Researcher: The target is DNA-binding protein HU from Helicobacter pylori: MNKAEFIDLVKKAGKYNSKREAEEAINAFTLAVETALSKGESVELVGFGKFETAEQKGKEGKVPGSDKTYKTEDKRVPKFKPGKILKQKVEEGK

The starting minibinder is: MRIRLSPKFHGALTAIFLVIVREVRRAMADDPDVTDDDIMNIAGLRLLRRMRAIAQGLDDDEENQ

Computed backbone of the complex, before any changes:
Amino acid sequence: MNKAEFIDLVKKAGKYNSKREAEEAINAFTLAVETALSKGESVELVGFGKFETAEQKGKEGKVPGSDKTYKTEDKRVPKFKPGKILKQKVEEGK
Amino acid sequence: MRIRLSPKFHGALTAIFLVIVREVRRAMADDPDVTDDDIMNIAGLRLLRRMRAIAQGLDDDEENQ
Repeated sequence: MNKAEFIDLVKKAGKYNSKREAEEAINAFTLAVETALSKGESVELVGFGKFETAEQKGKEGKVPGSDKTYKTEDKRVPKFKPGKILKQKVEEGK
Repeated sequence: MRIRLSPKFHGALTAIFLVIVREVRRAMADDPDVTDDDIMNIAGLRLLRRMRAIAQGLDDDEENQ
């Protein structure tokens, strides 16, 4: 799904009057969510789900085709937890 | 923080999320360790990533980790 298709789907599903209006909604939403996550806060979207951060443990291993090893550090990564209503819709669409 | 989505945007996000869930489910059909919870987590993160790319003015950049 490319950018134009994504914006068109937002416009269609959200019944926006224009692609510009749909894109503005995307921008505002994205800014709000990423701002909160950058502060370490979770973001609960009522009736949809929750974006939050969790710790990802570091990894060690060998570089394929090399004698070198690599090691990654623990870091905080975003996670999404769907709410009950959204999970139900996923089950219905199976 | 709790955000109340407008009905328009809530409907749009739900529709797109379901599309991405189908994409992820097909991509991971052969992995026996992947649960529906894993698929939904991946789909939600892909949704946010695609929106971020749009907000930054980036085109079709497929960033698979």

Where does it sit?

Modeller: Its first strand pairs with the target's strand around E44. Its two helices cover a hydrophobic surface including target F6, F29, F48 and V90. All structures and binding effects here are predictions from modelled interfaces, not measurements.

Researcher: Would T14Q with I16L hurt how this binder sticks?

Modeller: No, likely no real effect. Q14 still meets target K89, and leucine, similar in size to isoleucine, keeps target F6, L9 and V10. The starting design remains the baseline.

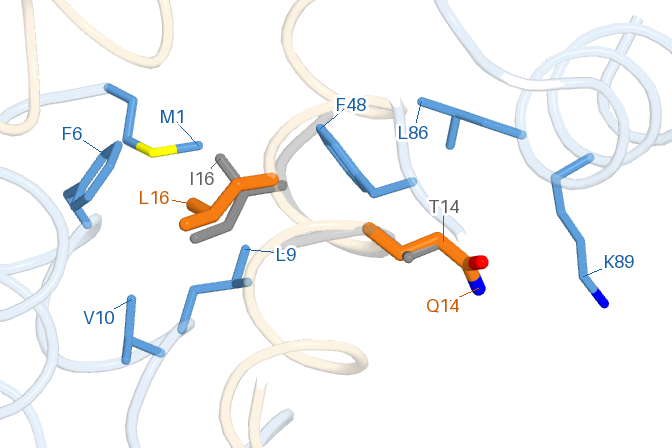
T14Q and I16L near target F6, L9, V10 and K89, with old side chains gray, new ones orange and target residues blue. Only one of the repeated predictions is pictured each time, with dashes for its possible hydrogen bonds; the discussion ignores those that don't recur across predictions.

Researcher: Does A12P with L45V make the association less stable?

Modeller: No, predicted stability is about the same. In the first helix, P12 adds target G14 to alanine's contacts with V10 and A13. In the second, V45 still reaches target P78 and K79. Neither is kept.

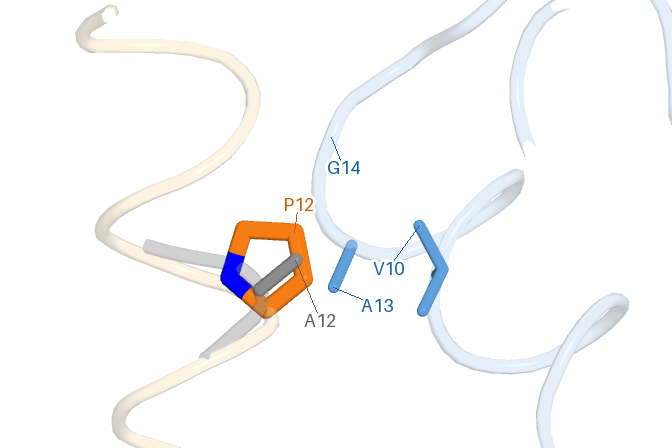
A12P beside target V10, A13 and G14.

Researcher: How do K8S and R25Q change affinity?

Modeller: They probably leave it unchanged. S8 trades contact with target Y16 for a hydrogen bond to the G14 backbone. Q25 removes a positive charge near target K94 but mostly loses that contact. The baseline stands.

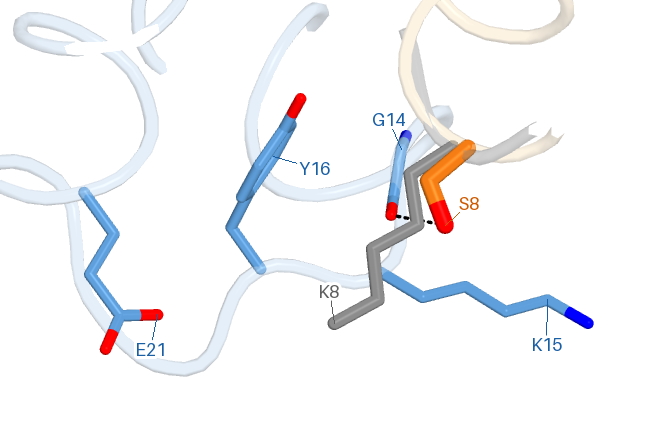
K8S near target G14, K15 and Y16.

Researcher: Are D36W, N41H and A55H together harmful or helpful?

Modeller: Neither; the prediction is roughly neutral. W36 exchanges a salt bridge with target K94 for packing against V90. H41 loses the hydrogen bond to target F80's backbone, while H55 gains one to target N27. These trades may cancel, and none is kept.

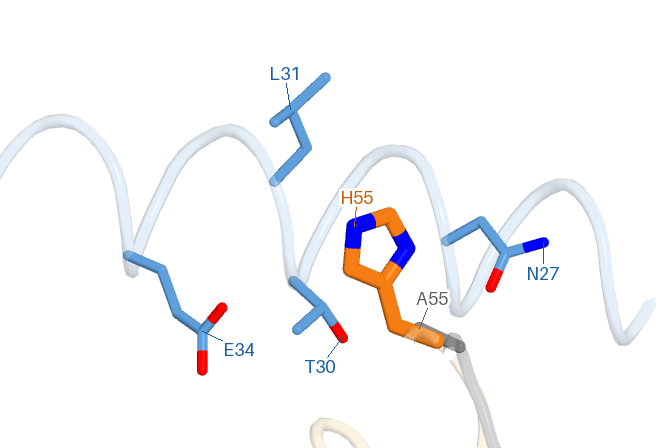
A55H beside target N27 and T30.

Researcher: Explain briefly how R2Q with I3F changes binding.

Modeller: It leaves predicted binding as is. Q2 gives up the salt bridge to target E44, and the larger F3 also reaches target A32. The backbone pairing between the strands survives, and the baseline stays.

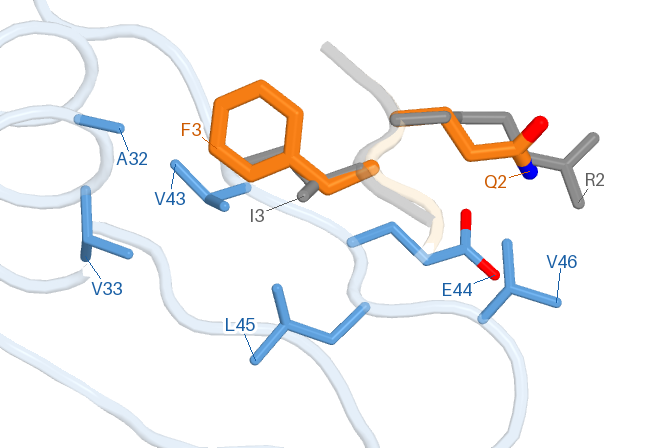
R2Q and I3F near target A32, V43, E44 and L45.

Researcher: Would A12M with L47N hurt binding?

Modeller: Yes, it's predicted to hurt badly. Polar N47 loses leucine's hold on target F6 and F48, while the long M12 leaves target A13 for A25 and F29. Lost hydrophobic packing or crowding could be responsible. Both are discarded.

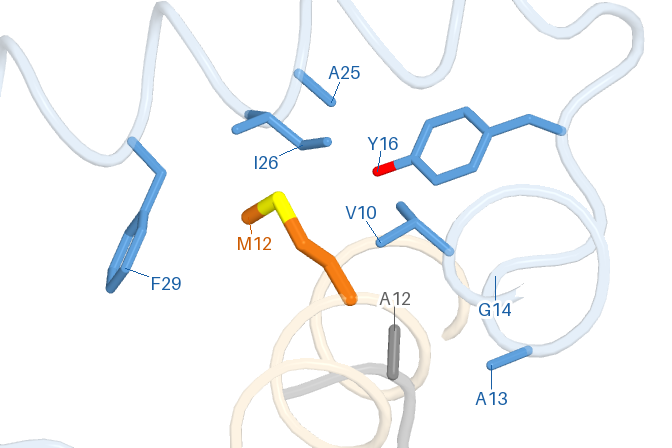
A12M among target V10, A13, A25 and F29.

Researcher: Do L18K, D31H and I54V make the association less stable?

Modeller: No, computed stability is about the same, so the baseline holds. K18 still lies against target K89 and V90, and position 31 has no lasting contact either way. The smaller V54 retains target K3, F6, I7 and I26.

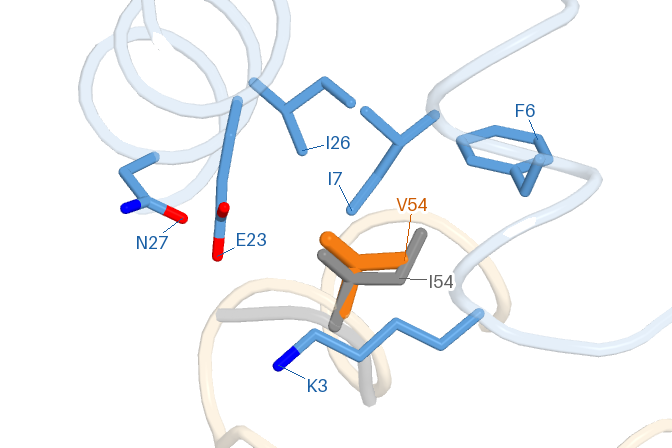
I54V near target K3, F6, I7 and I26.

Researcher: How do I3L, F9M and I54V change affinity?

Modeller: They probably raise it, making this the new baseline. L3 shifts from target V43 to F29, and flexible M9 keeps target A25 and F29 while releasing I26. Binder K8 gains a hydrogen bond to target K15's backbone and a salt bridge to E21. V54 keeps its contacts and was in a neutral variant, so repacking around target F29 is a plausible cause.

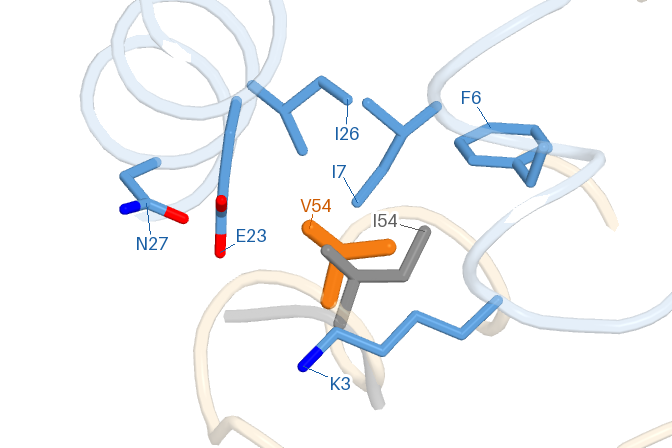
I54V among target K3, F6, I7 and I26.

Researcher: Is L5D with A15E harmful or helpful?

Modeller: Harmful, by prediction, and not kept. E15 gains contact with target A13, but D5, in the loop after the strand, loses target F29 and L45. Binder M1 also loses its backbone pairing. A charge likely suits that nonpolar patch poorly.

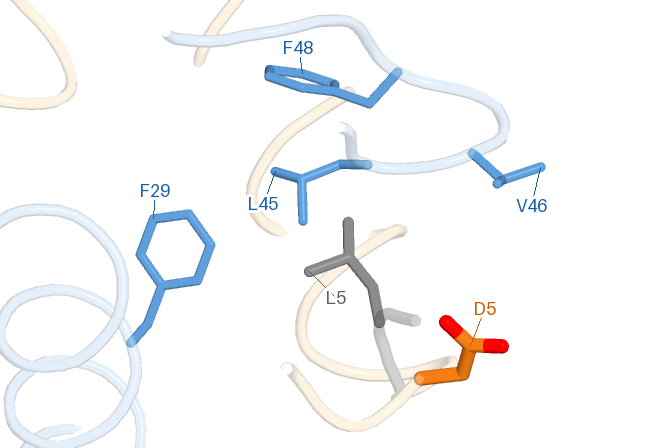
L5D beside target F29 and L45.

Researcher: What do L3I, L45E and R50I do to binding?

Modeller: They erode predicted binding, so the baseline stays. I3 returns from target F29 to V43, and charged E45 loses target K79 and only grazes P78. Binder K8 loses its bonds to target K15 and E21. I50 adds target M1, apparently without compensating.

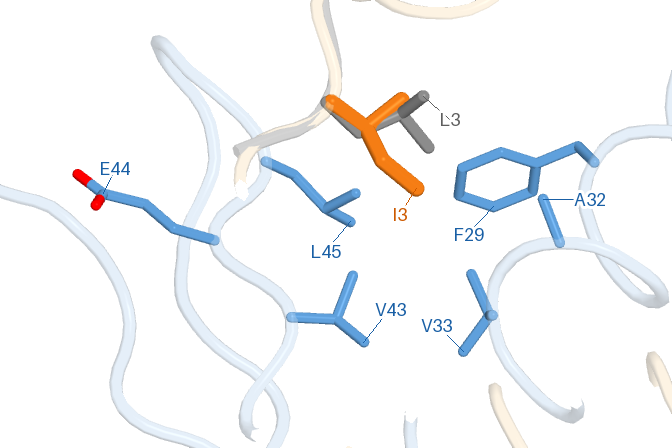
L3I near target F29, V43 and L45.

Researcher: Would R2Y, A12V and N41L hurt binding?

Modeller: Yes, they're predicted to hurt, and are dropped. Y2 loses the salt bridge to target E44, L41 cannot hydrogen-bond to target F80's backbone, and V12 keeps alanine's contacts. Both bonds were lost separately in neutral variants, so the cause is uncertain, though binder K8 again loses its bonds.

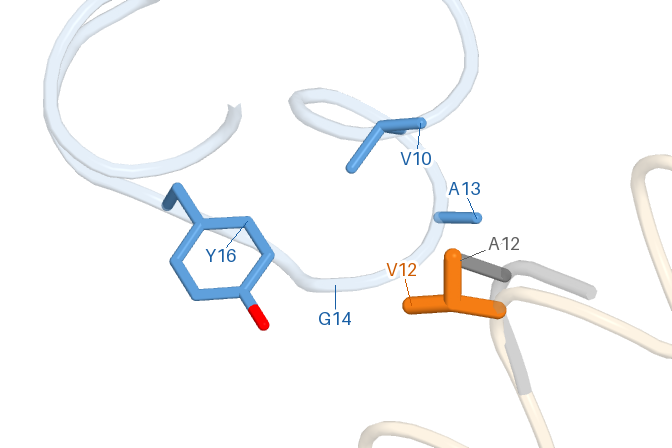
A12V beside target V10 and A13.

Researcher: Do L3V, N41R and L47I make the association less stable?

Modeller: Yes, the modelled association becomes less stable. V3 loses target F29, R41 loses the bond to target F80, and I47 leaves target F6 and hardly reaches F48. Side-chain shape may matter as well as hydrophobicity. The baseline is unchanged.

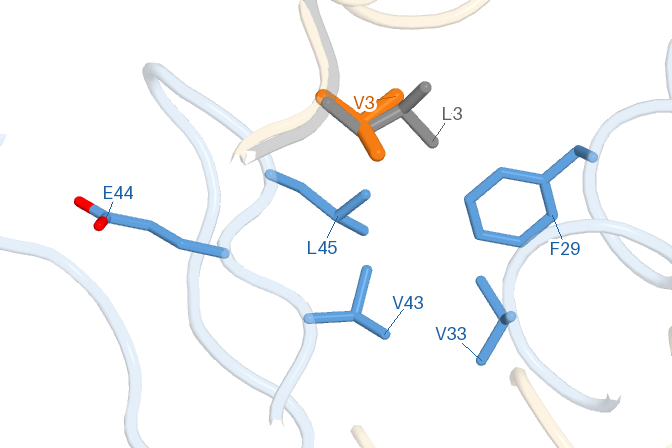
L3V near target F29, V43 and L45.

Researcher: How do M9T, F17W and M40L change affinity?

Modeller: They probably lower it, and none is kept. Small, polar T9 hydrogen-bonds to target Y16 but abandons A25 and F29. W17 adds target P82, while L40 loses target K87. Thinner coverage of that phenylalanine or crowding by tryptophan could explain it.

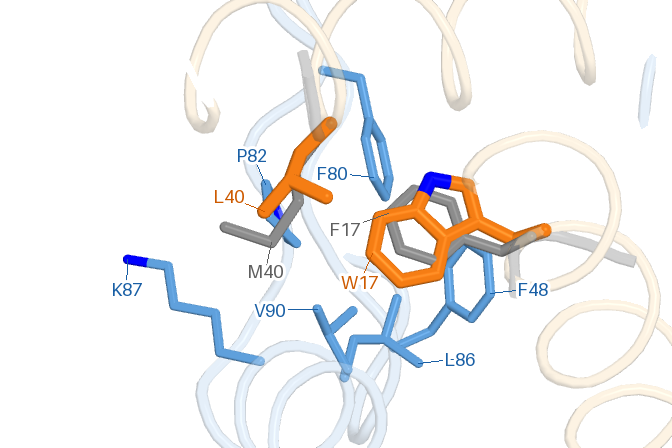
F17W and M40L near target F48, F80, P82, K87 and V90.

Researcher: Are V19I, D36E and D60P harmful or helpful?

Modeller: Helpful, by prediction, and they join the baseline. I19 reaches target L9, and P60, in the tail, settles against target M1, N2 and F6. Neither predecessor held a steady contact, so added nonpolar packing may be the reason. E36 keeps the salt bridge to target K94 and also rests against it.

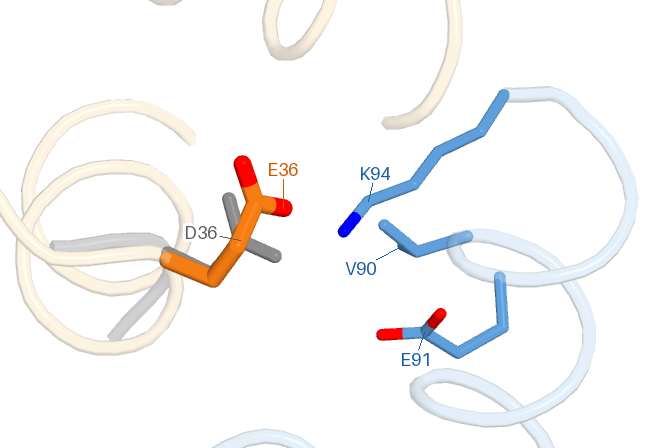
D36E near target V90, E91 and K94.

Researcher: Explain how I16L with E36D changes binding.

Modeller: It boosts predicted binding and becomes the baseline. L16 keeps target F6 and L9 but loses V10, while D36 retains the salt bridge to target K94 with less packing. The contacts don't explain the gain. I16L was earlier part of a neutral variant, so context may matter.

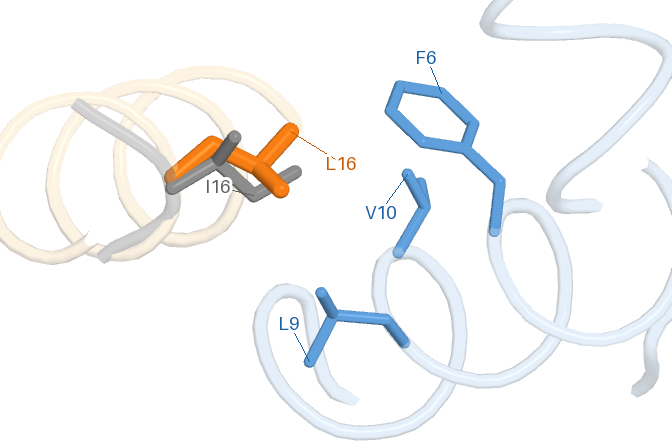
I16L beside target F6, L9 and V10.

Researcher: Would L13Y with V21T hurt binding?

Modeller: Yes, it's predicted to hurt severely, and both are rejected. Y13 still meets target F29 and F48, and T21 still meets target V90, so lost contacts aren't the explanation. Each puts a hydroxyl against a nonpolar surface, which may be costly, and tyrosine adds bulk.

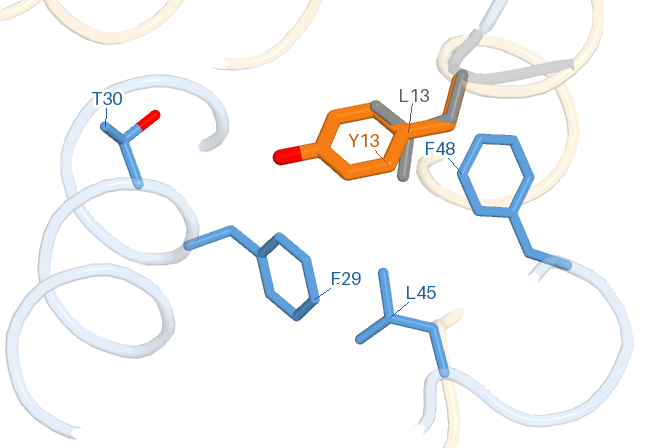
L13Y near target F29 and F48.

Researcher: Do M1W, M9F and M40I make the association less stable?

Modeller: Yes, predicted stability falls sharply, so the baseline stays. W1 gains target A32, A36, E41 and V43, F9 regains target I26, and I40 trades target K87 for F80. Binder K8 loses its bond to target K15. The added bulk may strain the fit despite the new contacts.

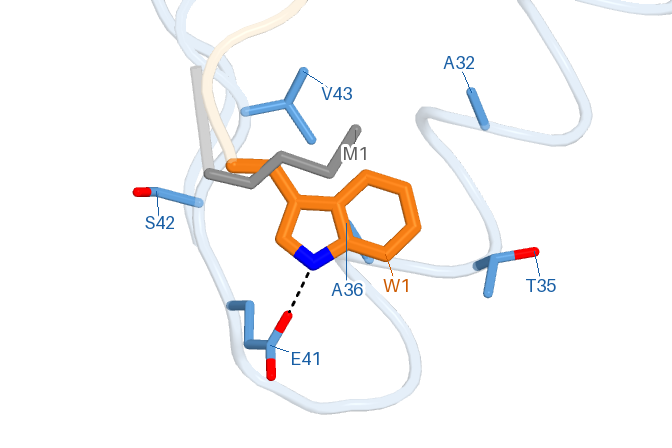
M1W near target A32, A36, E41 and V43.

Researcher: How do L3A, L5P and L45Y change affinity?

Modeller: They probably lower it, and are not kept. A3 retains the backbone pairing but loses target L45, P5 loses target F29, and Y45 keeps target P78 without K79 or F80. All three give up packing, which likely contributes.

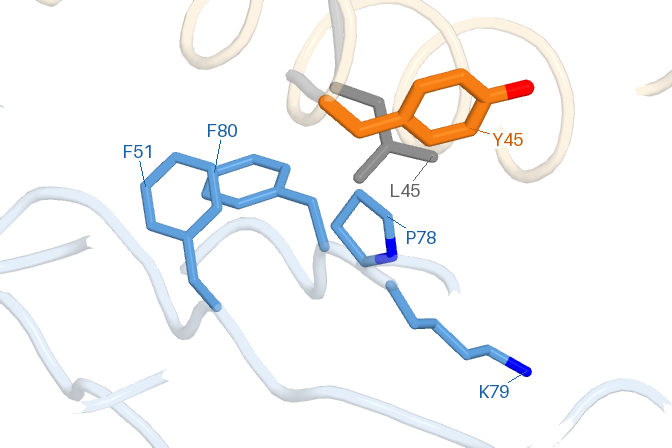
L45Y near target P78, K79 and F80.

Researcher: Which design is best overall?

Modeller: The one carrying I3L, F9M, I16L, V19I, I54V and D60P. It has a confidently modelled interface and is predicted to bind far better than the start: MRLRLSPKMHGALTALFLIIVREVRRAMADDPDVTDDDIMNIAGLRLLRRMRAVAQGLDPDEENQ

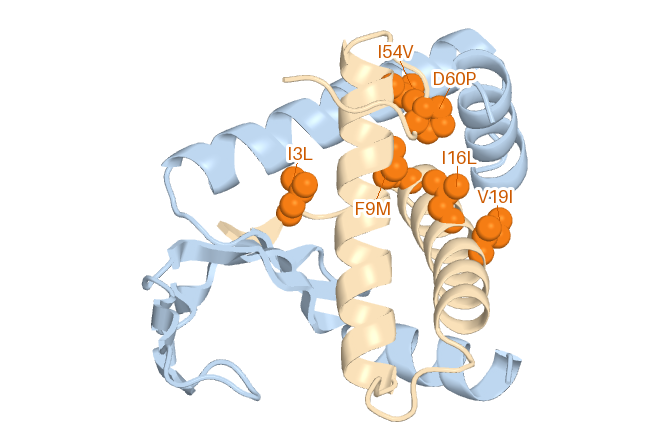
The final complex, with the target pale blue, the binder pale orange and side chains that differ from the start as orange spheres.

Researcher: What does this target want from a binder?

Modeller: The predictions favor a paired strand beside a close-fitting hydrophobic face, though substitutions came in groups, so individual preferences are inferences. Binder residues 1 and 3 pair with the backbone of target S42, E44 and V46, with leucine favored at 3. Binder L5, M9, L13, L47 and M51 cover the area around target F29 and F48. Binder F17, V21 and M40 cover target V90, and L16, I19, V54 and P60 supply nonpolar contacts around target F6 and L9.

At the edges, they favor keeping binder D36 against target K94 and the backbone hydrogen bonds made by binder K8 and N41, although these tolerate some exchange. They argue against charged or polar replacements at binder positions 5, 9, 13, 21, 45 and 47, and against assuming that a bulkier side chain helps because it touches more.